# Fitting a minibinder to peptidyl-prolyl cis-trans isomerase C

A proline at the start of a helix was the landmark of this site on the target, peptidyl-prolyl cis-trans isomerase C. The site also held serines, histidines, a few charged residues and a hydrophobic patch rich in phenylalanine and methionine. The binder was a helical protein of 94 residues.

Target sequence: MSQISAQHILVDHEYEITDLLKKIEEGKTFEELARDYSNCPSGKDGGSLGSFGKGMMVKPFEQAAFALKVGEVSGAVRTQFGYHLIKRTA

Starting binder sequence: DKEFERLARILLRRIFRELVRLNPDNPKSARELFNANYDKLYDTLAYYYRKNKRELKKMGVISKKKLKRLVKKRMKRIAKKSVIELGLFMNPDQ

Here is the predicted structure of the unmutated complex.
Amino acid sequence: MSQISAQHILVDHEYEITDLLKKIEEGKTFEELARDYSNCPSGKDGGSLGSFGKGMMVKPFEQAAFALKVGEVSGAVRTQFGYHLIKRTA
Amino acid sequence: DKEFERLARILLRRIFRELVRLNPDNPKSARELFNANYDKLYDTLAYYYRKNKRELKKMGVISKKKLKRLVKKRMKRIAKKSVIELGLFMNPDQ
């Protein structure tokens, strides 16, 4: 079973994801955006969730994360918890 | 720090109970997830405890009683957010 590693930022509204993507285009790092904007405590660690395989995460998150190439950042990903921006790191 | 240790034990117990509530059909899975993440949860609580205490002092909270109450209130929110984030891992069948 293959595993990937990812970071995420959880926010309440989809438009906040659009704003984050603009900030990334402007040169902000994913890690500083996670620290500054994520609703999740992992924000202090750049949003790191560590490594996980298929079957370990809620489906919308899993589907989006496994579709990313290493280094790629997702669009808005909706889960029951809000809207995520996901970056695959390995 | 004895105050942090007492608060952390209360919050970690609450995090565990909430993880069980989110997966009532498989409490063994909730325990495994909690155990696998215990050290990270503890470190996260320690980090935010120090950060929130420092921030509240900078905002002018000098009463020890008020500081403890406000730190506890902020840390309850951190615990709730920790449950949410671990919830990403709990329900492959949901």
């Amino acid at each position: 079973m293959s595993q990937i590693s990812a970071q995420h930022i959880l926010v309440d509204h989809e438009y906040e994801i659009t704003d984050l993507l603009k900030k990334i285009e402007e040169g902000k790092t994913f890690e500083e955006l996670a620290r500054d904007y994520s609703n999740c405590p992992s924000g202090k660690d750049g949003g790191s969730l560590g490594s996980f395989g298929k079957g370990m995460m809620v489906k919308p998150f899993e589907q989006a994360a496994f579709a990313l190439k290493v280094g790629e950042v997702s669009g808005a990903v909706r889960t029951q918890f809000g809207y995520h921006l996901i970056k695959r790191t390995a | 720090d004895k105050e942090f240790e007492r608060l952390a034990r209360i919050l970690l117990r609450r995090i565990f109970r909430e993880l069980v509530r989110l997966n009532p059909d498989n409490p063994k899975s909730a325990r495994e997830l909690f155990n696998a993440n215990y050290d990270k949860l503890y470190d996260t609580l320690a980090y935010y405890y120090r950060k929130n205490k420092r921030e509240l002092k900078k905002m002018g909270v000098i009463s020890k009683k008020k500081l403890k109450r406000l730190v506890k209130k902020r840390m309850k929110r951190i615990a709730k957010k920790s449950v949410i984030e671990l919830g990403l891992f709990m329900n492959p069948d949901q």

All structures and binding outcomes here were predicted by computer, and none was measured.

At the start, the binder's second helix presented K40, T44, Y47 and Y48 to the target stretch from P41 to S48. On its third helix, K81 rested on target P41, E85 hydrogen-bonded to target H8 and S42, and I84, L88 and F89 covered the hydrophobic patch. Each mutant was made from, and compared with, the best design so far, called the incumbent. Replacements always refer to the binder.

## 1. D43E and F89W

Binder D43, on the second helix, had no stable target contact, while F89 lay against target L49, F52 and M57. Per the model, the pair probably lowered affinity, and the starting design stayed.

E43 remained free of the target, and W89 added target M56. Binder K81 and I84 gained target C40 and L10 respectively, but binder T44 left target K44, and binder Y48 lost its packing and hydrogen bond with target P41. The second helix's losses may have outweighed the gains, though neither replacement could be blamed individually.

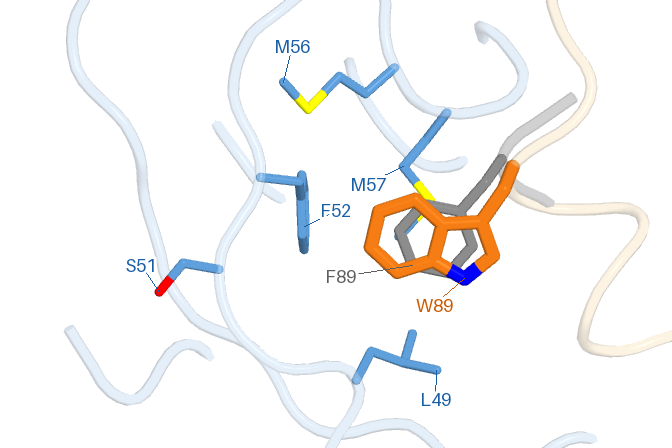
F89W near target L49, F52, M56 and M57, with the old side chain in gray, the new one in orange and target residues in blue. Dashes in these pictures mark polar contacts in a single prediction; some don't hold up in repeat predictions, and the text doesn't count them.

## 2. K40H

Binder K40 hydrogen-bonded to the backbone of target S48. Predicted affinity after K40H was reduced, so lysine was kept.

H40 lost that bond and only grazed target D45. Histidine is shorter than lysine and mostly neutral, which suggested that a long, positive side chain better suited this spot near an aspartate.

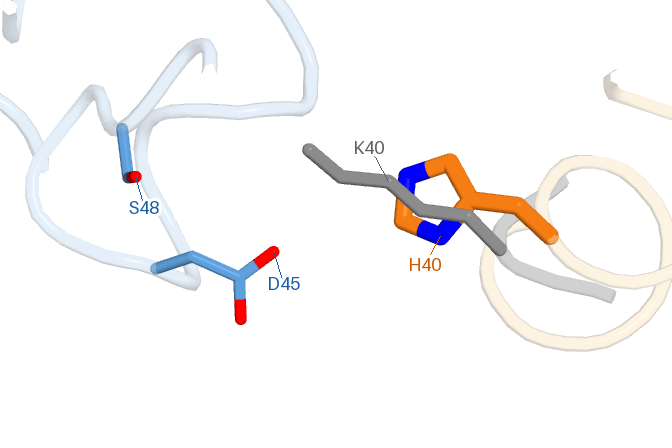
K40H beside target D45 and S48.

## 3. Y48L and I78T

Binder Y48 leaned on target P41 and K44 and hydrogen-bonded to the proline's backbone, while I78, on the third helix, brushed the same proline. When both replacements were introduced, modelled binding was greatly weakened, and they were discarded.

The binder could no longer be placed reliably. Leucine lacks tyrosine's ring and hydroxyl, and threonine offers less hydrophobic surface than isoleucine, so together they may have loosened the hold around target P41.

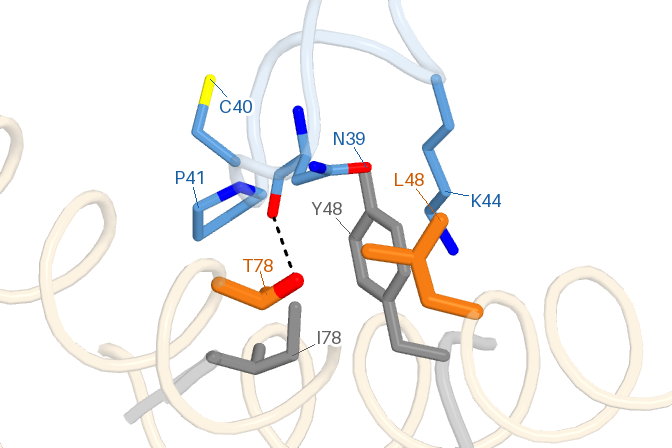
Y48L and I78T with target N39, C40, P41 and K44.

## 4. P92S

Binder P92 sat in the loop after the third helix, without a lasting target contact. With serine there, binding was expected to be poorer, and proline stayed.

S92 made no lasting contact either, so contacts did not explain the result. Proline restricts backbone motion and may have steadied the loop.

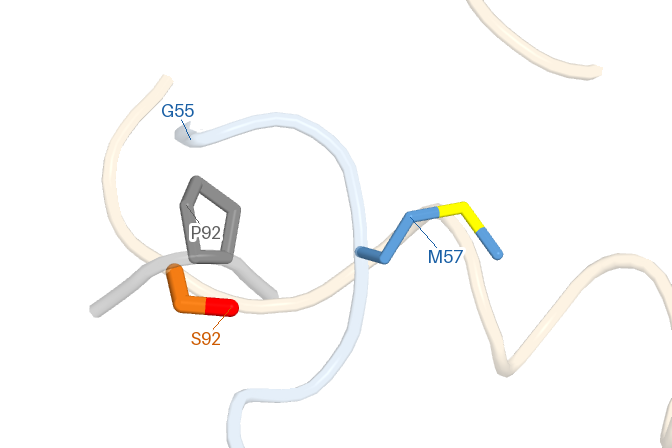
P92S near target G55 and M57.

## 5. N23Y and K40R

Binder N23, in a loop, did not engage the target, whereas K40 bonded to the backbone of target S48. Per the model, these replacements probably did not alter affinity, and neither was adopted.

Y23 skimmed target Q80, and R40 found no regular partner. The bond to target S48 thus seemed dispensable here, perhaps because arginine preserved the positive charge or because the tyrosine compensated.

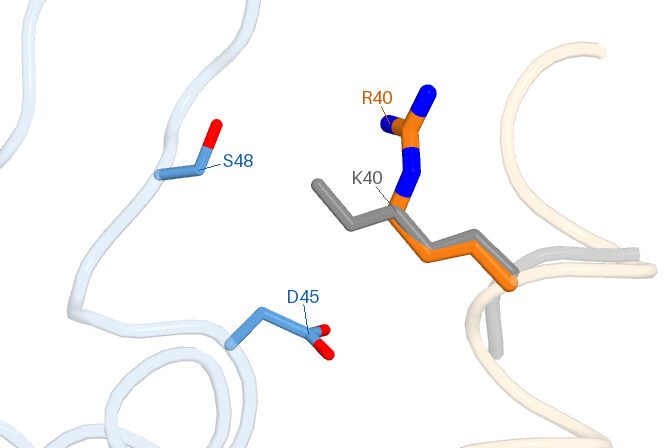
K40R beside target D45 and S48.

## 6. L88I and F89D

Binder L88 nestled against target F61, F81 and H84, with its backbone hydrogen-bonded to that of target V58. Its neighbour F89 covered target L49, F52 and M57. Computed affinity after the pair was sharply reduced, leaving the incumbent in place.

No trustworthy arrangement of the complex emerged. Burying aspartate's charge in a hydrophobic patch would be costly, and isoleucine's branch near the backbone might have disturbed the fit, but the effects were not separated.

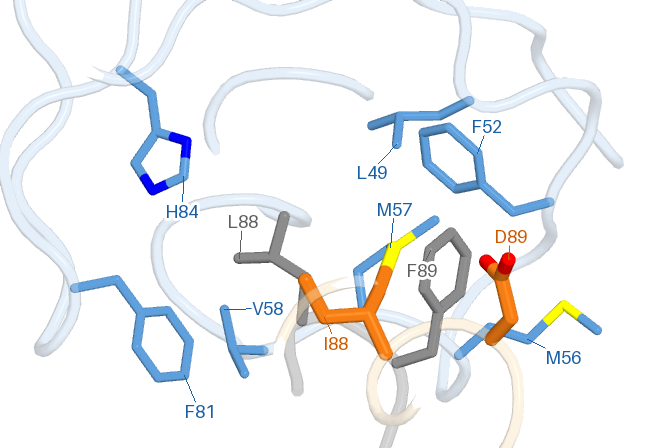
L88I and F89D among target L49, F52, M57, V58, F81 and H84.

## 7. Y47W

Binder Y47 lay along target K44. When tryptophan was introduced, predicted binding was left essentially unchanged, and tyrosine was retained.

W47 touched the same lysine. Either ring could presumably cover its hydrocarbon stem, and the larger one found nothing further to reach.

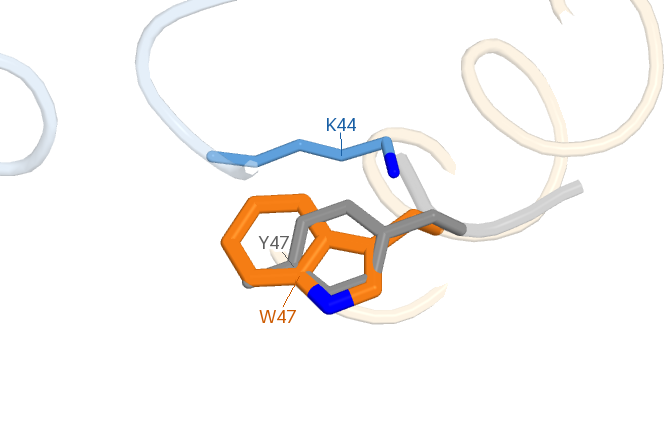
Y47W next to target K44.

## 8. L88Y and F89M

Binder L88 met target V58, F61, F81 and H84, and F89 met target L49, F52 and M57. With tyrosine and methionine in their places, binding was expected to be far poorer. The incumbent stood.

The binder's position became too uncertain to assign contacts. Tyrosine may have been too bulky for leucine's niche, while flexible methionine lacked a flat aromatic face; either could have contributed.

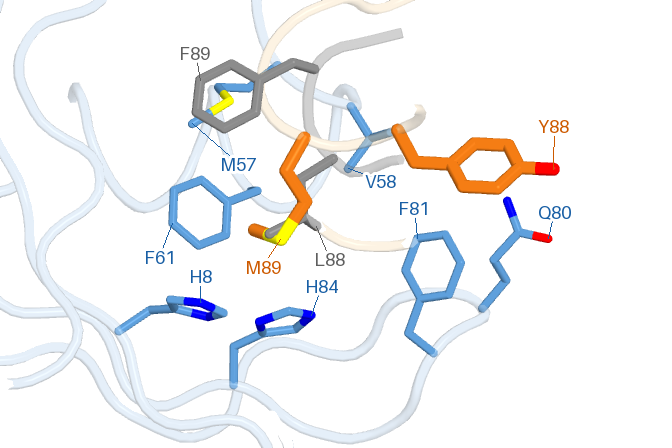
L88Y and F89M among target H8, M57, V58, F61, F81 and H84.

## 9. F89K

The ring of binder F89 rested on target L49, F52 and M57. Per the model, lysine there probably lowered affinity a great deal, and it was rejected.

The model settled on no dependable complex. Because this replacement came alone, it showed that position 89 itself was sensitive, most likely because the hydrophobic patch offered a charged group little in return for shedding water.

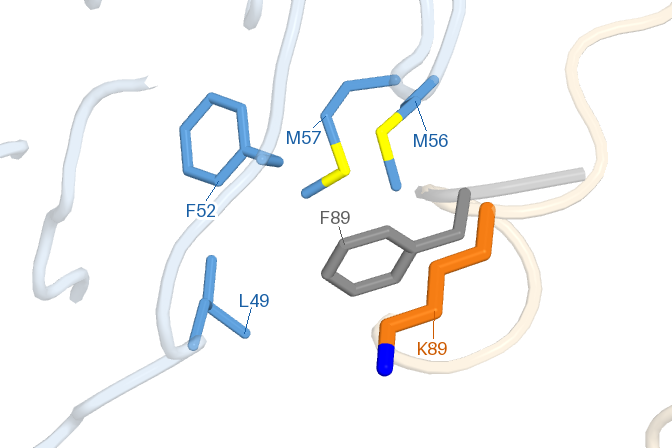
F89K facing target L49, F52, M56 and M57.

## 10. L33V and I84T

Binder L33, on the second helix, had no persistent target contact, and I84 touched target F81. Predicted affinity after the two replacements was improved, and this mutant became the incumbent.

V33 stayed out of the interface, and T84 still touched target F81. Threonine keeps isoleucine's branched shape while being smaller and more polar, which the position evidently tolerated. The contacts did not reveal which replacement helped, or why.

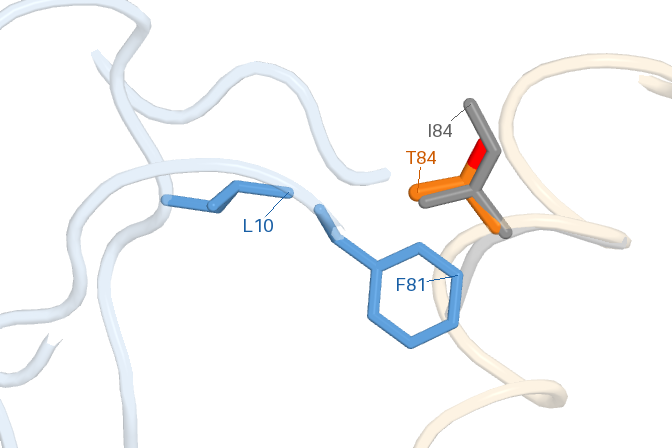
I84T beside target L10 and F81.

## 11. R9K

Binder R9, on the first helix, had no regular partner on the target. When lysine was introduced, modelled binding stayed about the same, so arginine remained.

K9 was equally uninvolved. Exchanging positive residues away from the interface probably changed little that the target could sense.

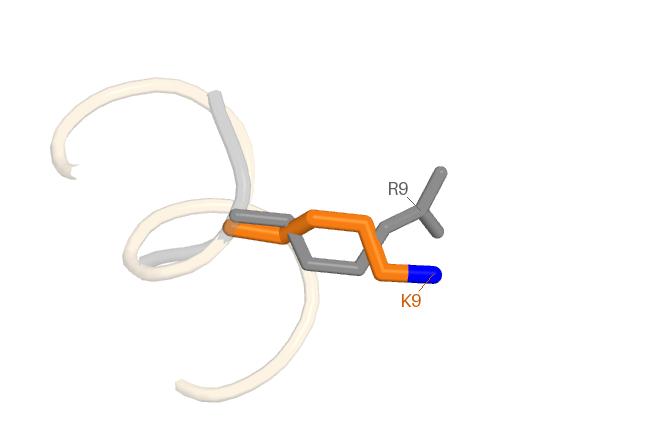
R9K, with no target residue near enough to draw.

## 12. D43E and I62V

Neither binder D43 nor the loop residue I62 held a stable contact with the target. With both replaced, binding was expected to be better, and the pair was carried forward.

E43 and V62 made no such contacts either, leaving the gain unexplained. Glutamate generally suits helices better than aspartate, so an effect within the binder was possible. However, D43E had also been part of the lower-ranked first mutant and could not be credited alone.

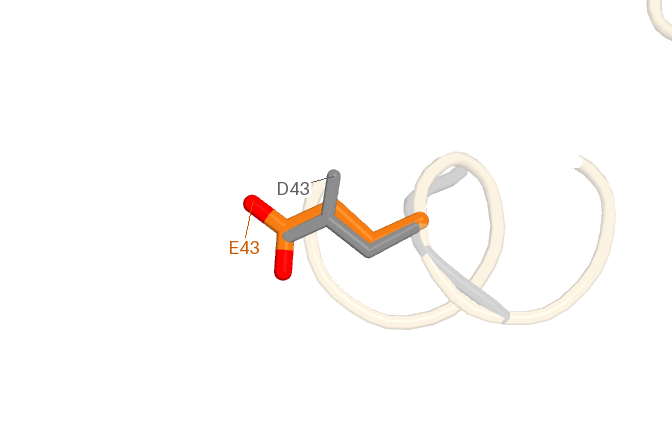
D43E, with no target residue within drawing range.

## 13. T84K and F89L

In the incumbent, binder T84 touched target F81, and F89 now touched target L49 and M57. Per the model, these replacements probably lowered affinity severely, and both were dropped.

K84 reached target L10 as well as F81, but L89 kept only target M57. Leucine was plausibly too small to span the patch to target L49, although a new charge beside hydrophobic residues at position 84 may also have hurt.

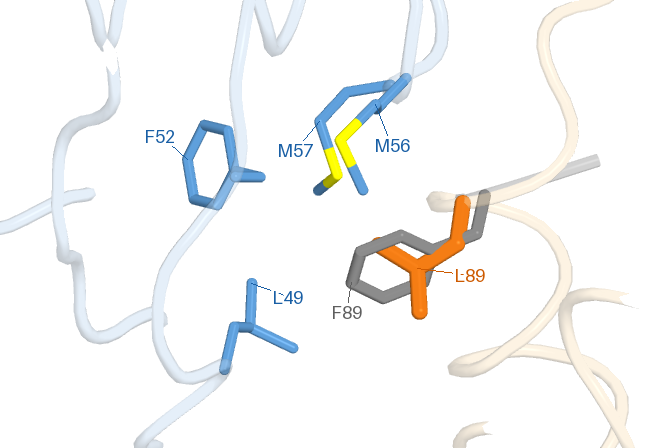
F89L facing target L49, F52, M56 and M57.

## 14. N37H

Binder N37, on the second helix, made no sustained contact with the target. Computed affinity after N37H was improved, giving a new incumbent.

H37 did not engage the target itself. About one helical turn away, however, binder K40 traded its hydrogen bond to the backbone of target S48 for a salt bridge with target D45. The histidine may have helped indirectly by favoring this charge pair.

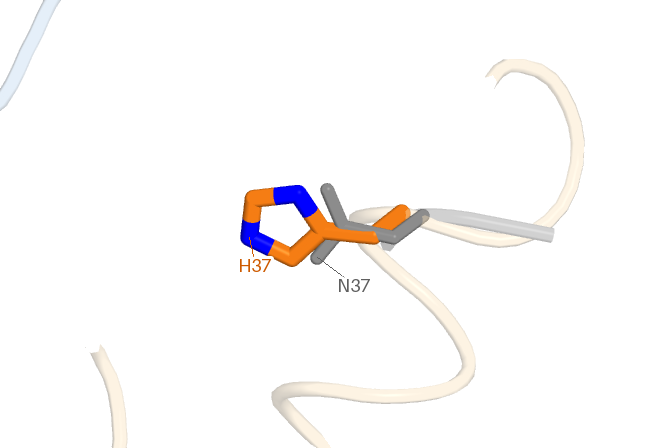
N37H, with no target residue close enough to show.

## 15. L22K and F89W

Binder L22, on the first helix, lacked a stable target contact, while F89 sat on target L49 and M57. When both replacements were introduced, predicted binding was improved, and the mutant took over as incumbent.

K22 stayed clear of the target, whereas W89 spread across target L49, F52, M56 and M57. The broader ring was a plausible source of the gain, though L22K was not tested separately. Unlike in the first mutant, tryptophan arrived without losses along the second helix, suggesting that its value depended on the rest of the binder.

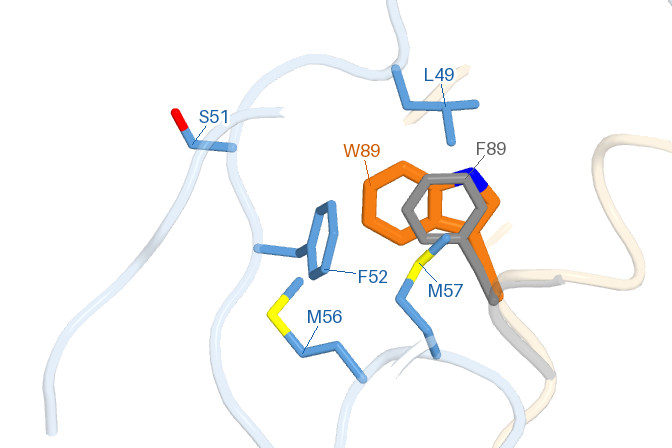
F89W among target L49, S51, F52, M56 and M57.

## 16. E85R and N91S

Binder E85 hydrogen-bonded to target H8 and to both side chain and backbone of target S42, while fitting against target C40, P41 and L49. Binder N91, in the terminal loop, lay on target G55 and M57 and bonded to their backbones. With both replaced, binding was expected to be much poorer, and the incumbent was kept.

No reliable placement resulted. Arginine reverses the charge and cannot accept hydrogen bonds as glutamate does, while serine has less reach than asparagine. Either polar network, or both, may have failed.

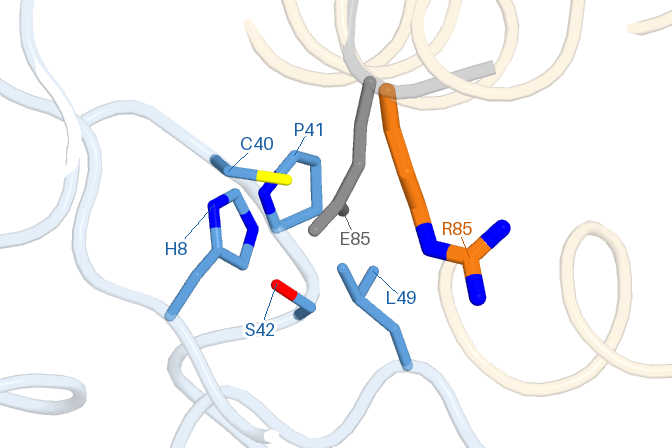
E85R among target H8, C40, P41, S42 and L49.

## 17. Y48L and K81R

Binder Y48 covered target P41 and K44 and bonded to the proline's backbone, and binder K81 also touched that proline. Per the model, the pair probably lowered affinity, and it was not adopted.

L48 lost the hydrogen bond and made only glancing contact with target P41 and K44, while R81 added target N39. Both mutants containing Y48L had fallen behind, which pointed to a role for tyrosine's ring and hydroxyl without isolating it.

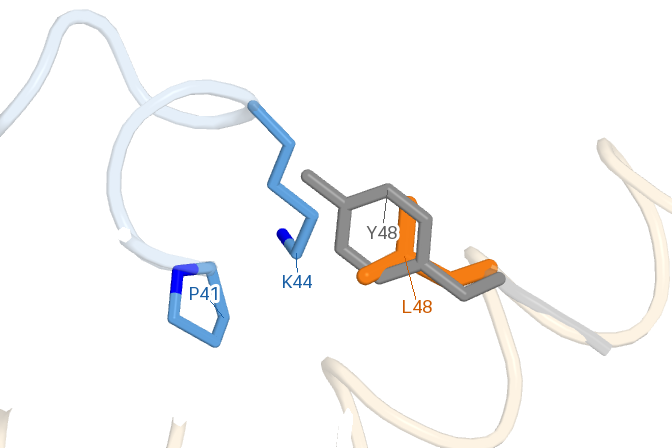
Y48L beside target P41 and K44.

## The final design and what the target favored

The best design was mutant 15, which carried L22K, L33V, N37H, D43E, I62V, I84T and F89W. It was predicted to bind far better than the start, with a confidently modelled interface.

Final binder sequence: DKEFERLARILLRRIFRELVRKNPDNPKSAREVFNAHYDKLYETLAYYYRKNKRELKKMGVVSKKKLKRLVKKRMKRIAKKSVTELGLWMNPDQ

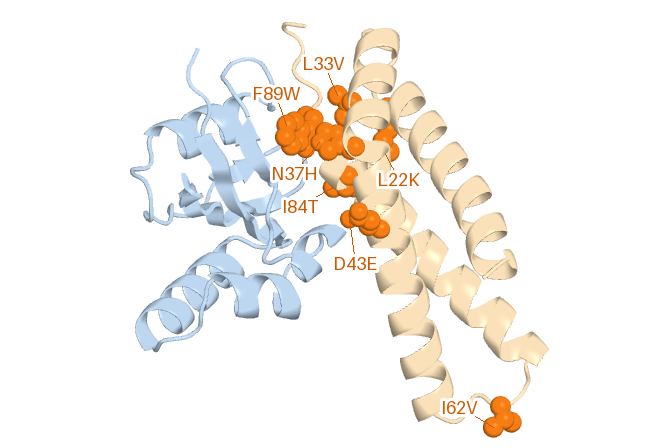
The whole final complex, with the target in pale blue, the binder in pale orange and side chains that differ from the start as orange spheres.

The predictions favored an interface centred on the binder's third helix. Leucine at 88 fitted against target L49, F61, F81 and H84 and paired its backbone with target V58. A large aromatic residue at 89 covered target L49, F52, M56 and M57, glutamate at 85 bonded to target H8 and S42, and threonine at 84 sufficed against target F81. In the following loop, binder N91 bonded to the target backbone, and binder D93, never varied, formed a salt bridge with target K59.

On the second helix, the predictions favored tyrosine at 48 against target P41, either tyrosine or tryptophan at 47 along target K44, and a long positive side chain at 40 near target D45, despite the like charge of target K44 nearby. Every gain included a replacement outside the interface, so such positions also deserved attention.

The predictions argued against a charged or smaller side chain at binder position 89, histidine at 40 and serine in place of proline at 92. On the evidence of paired replacements only, they also disfavored giving up binder Y48, E85, L88 or N91.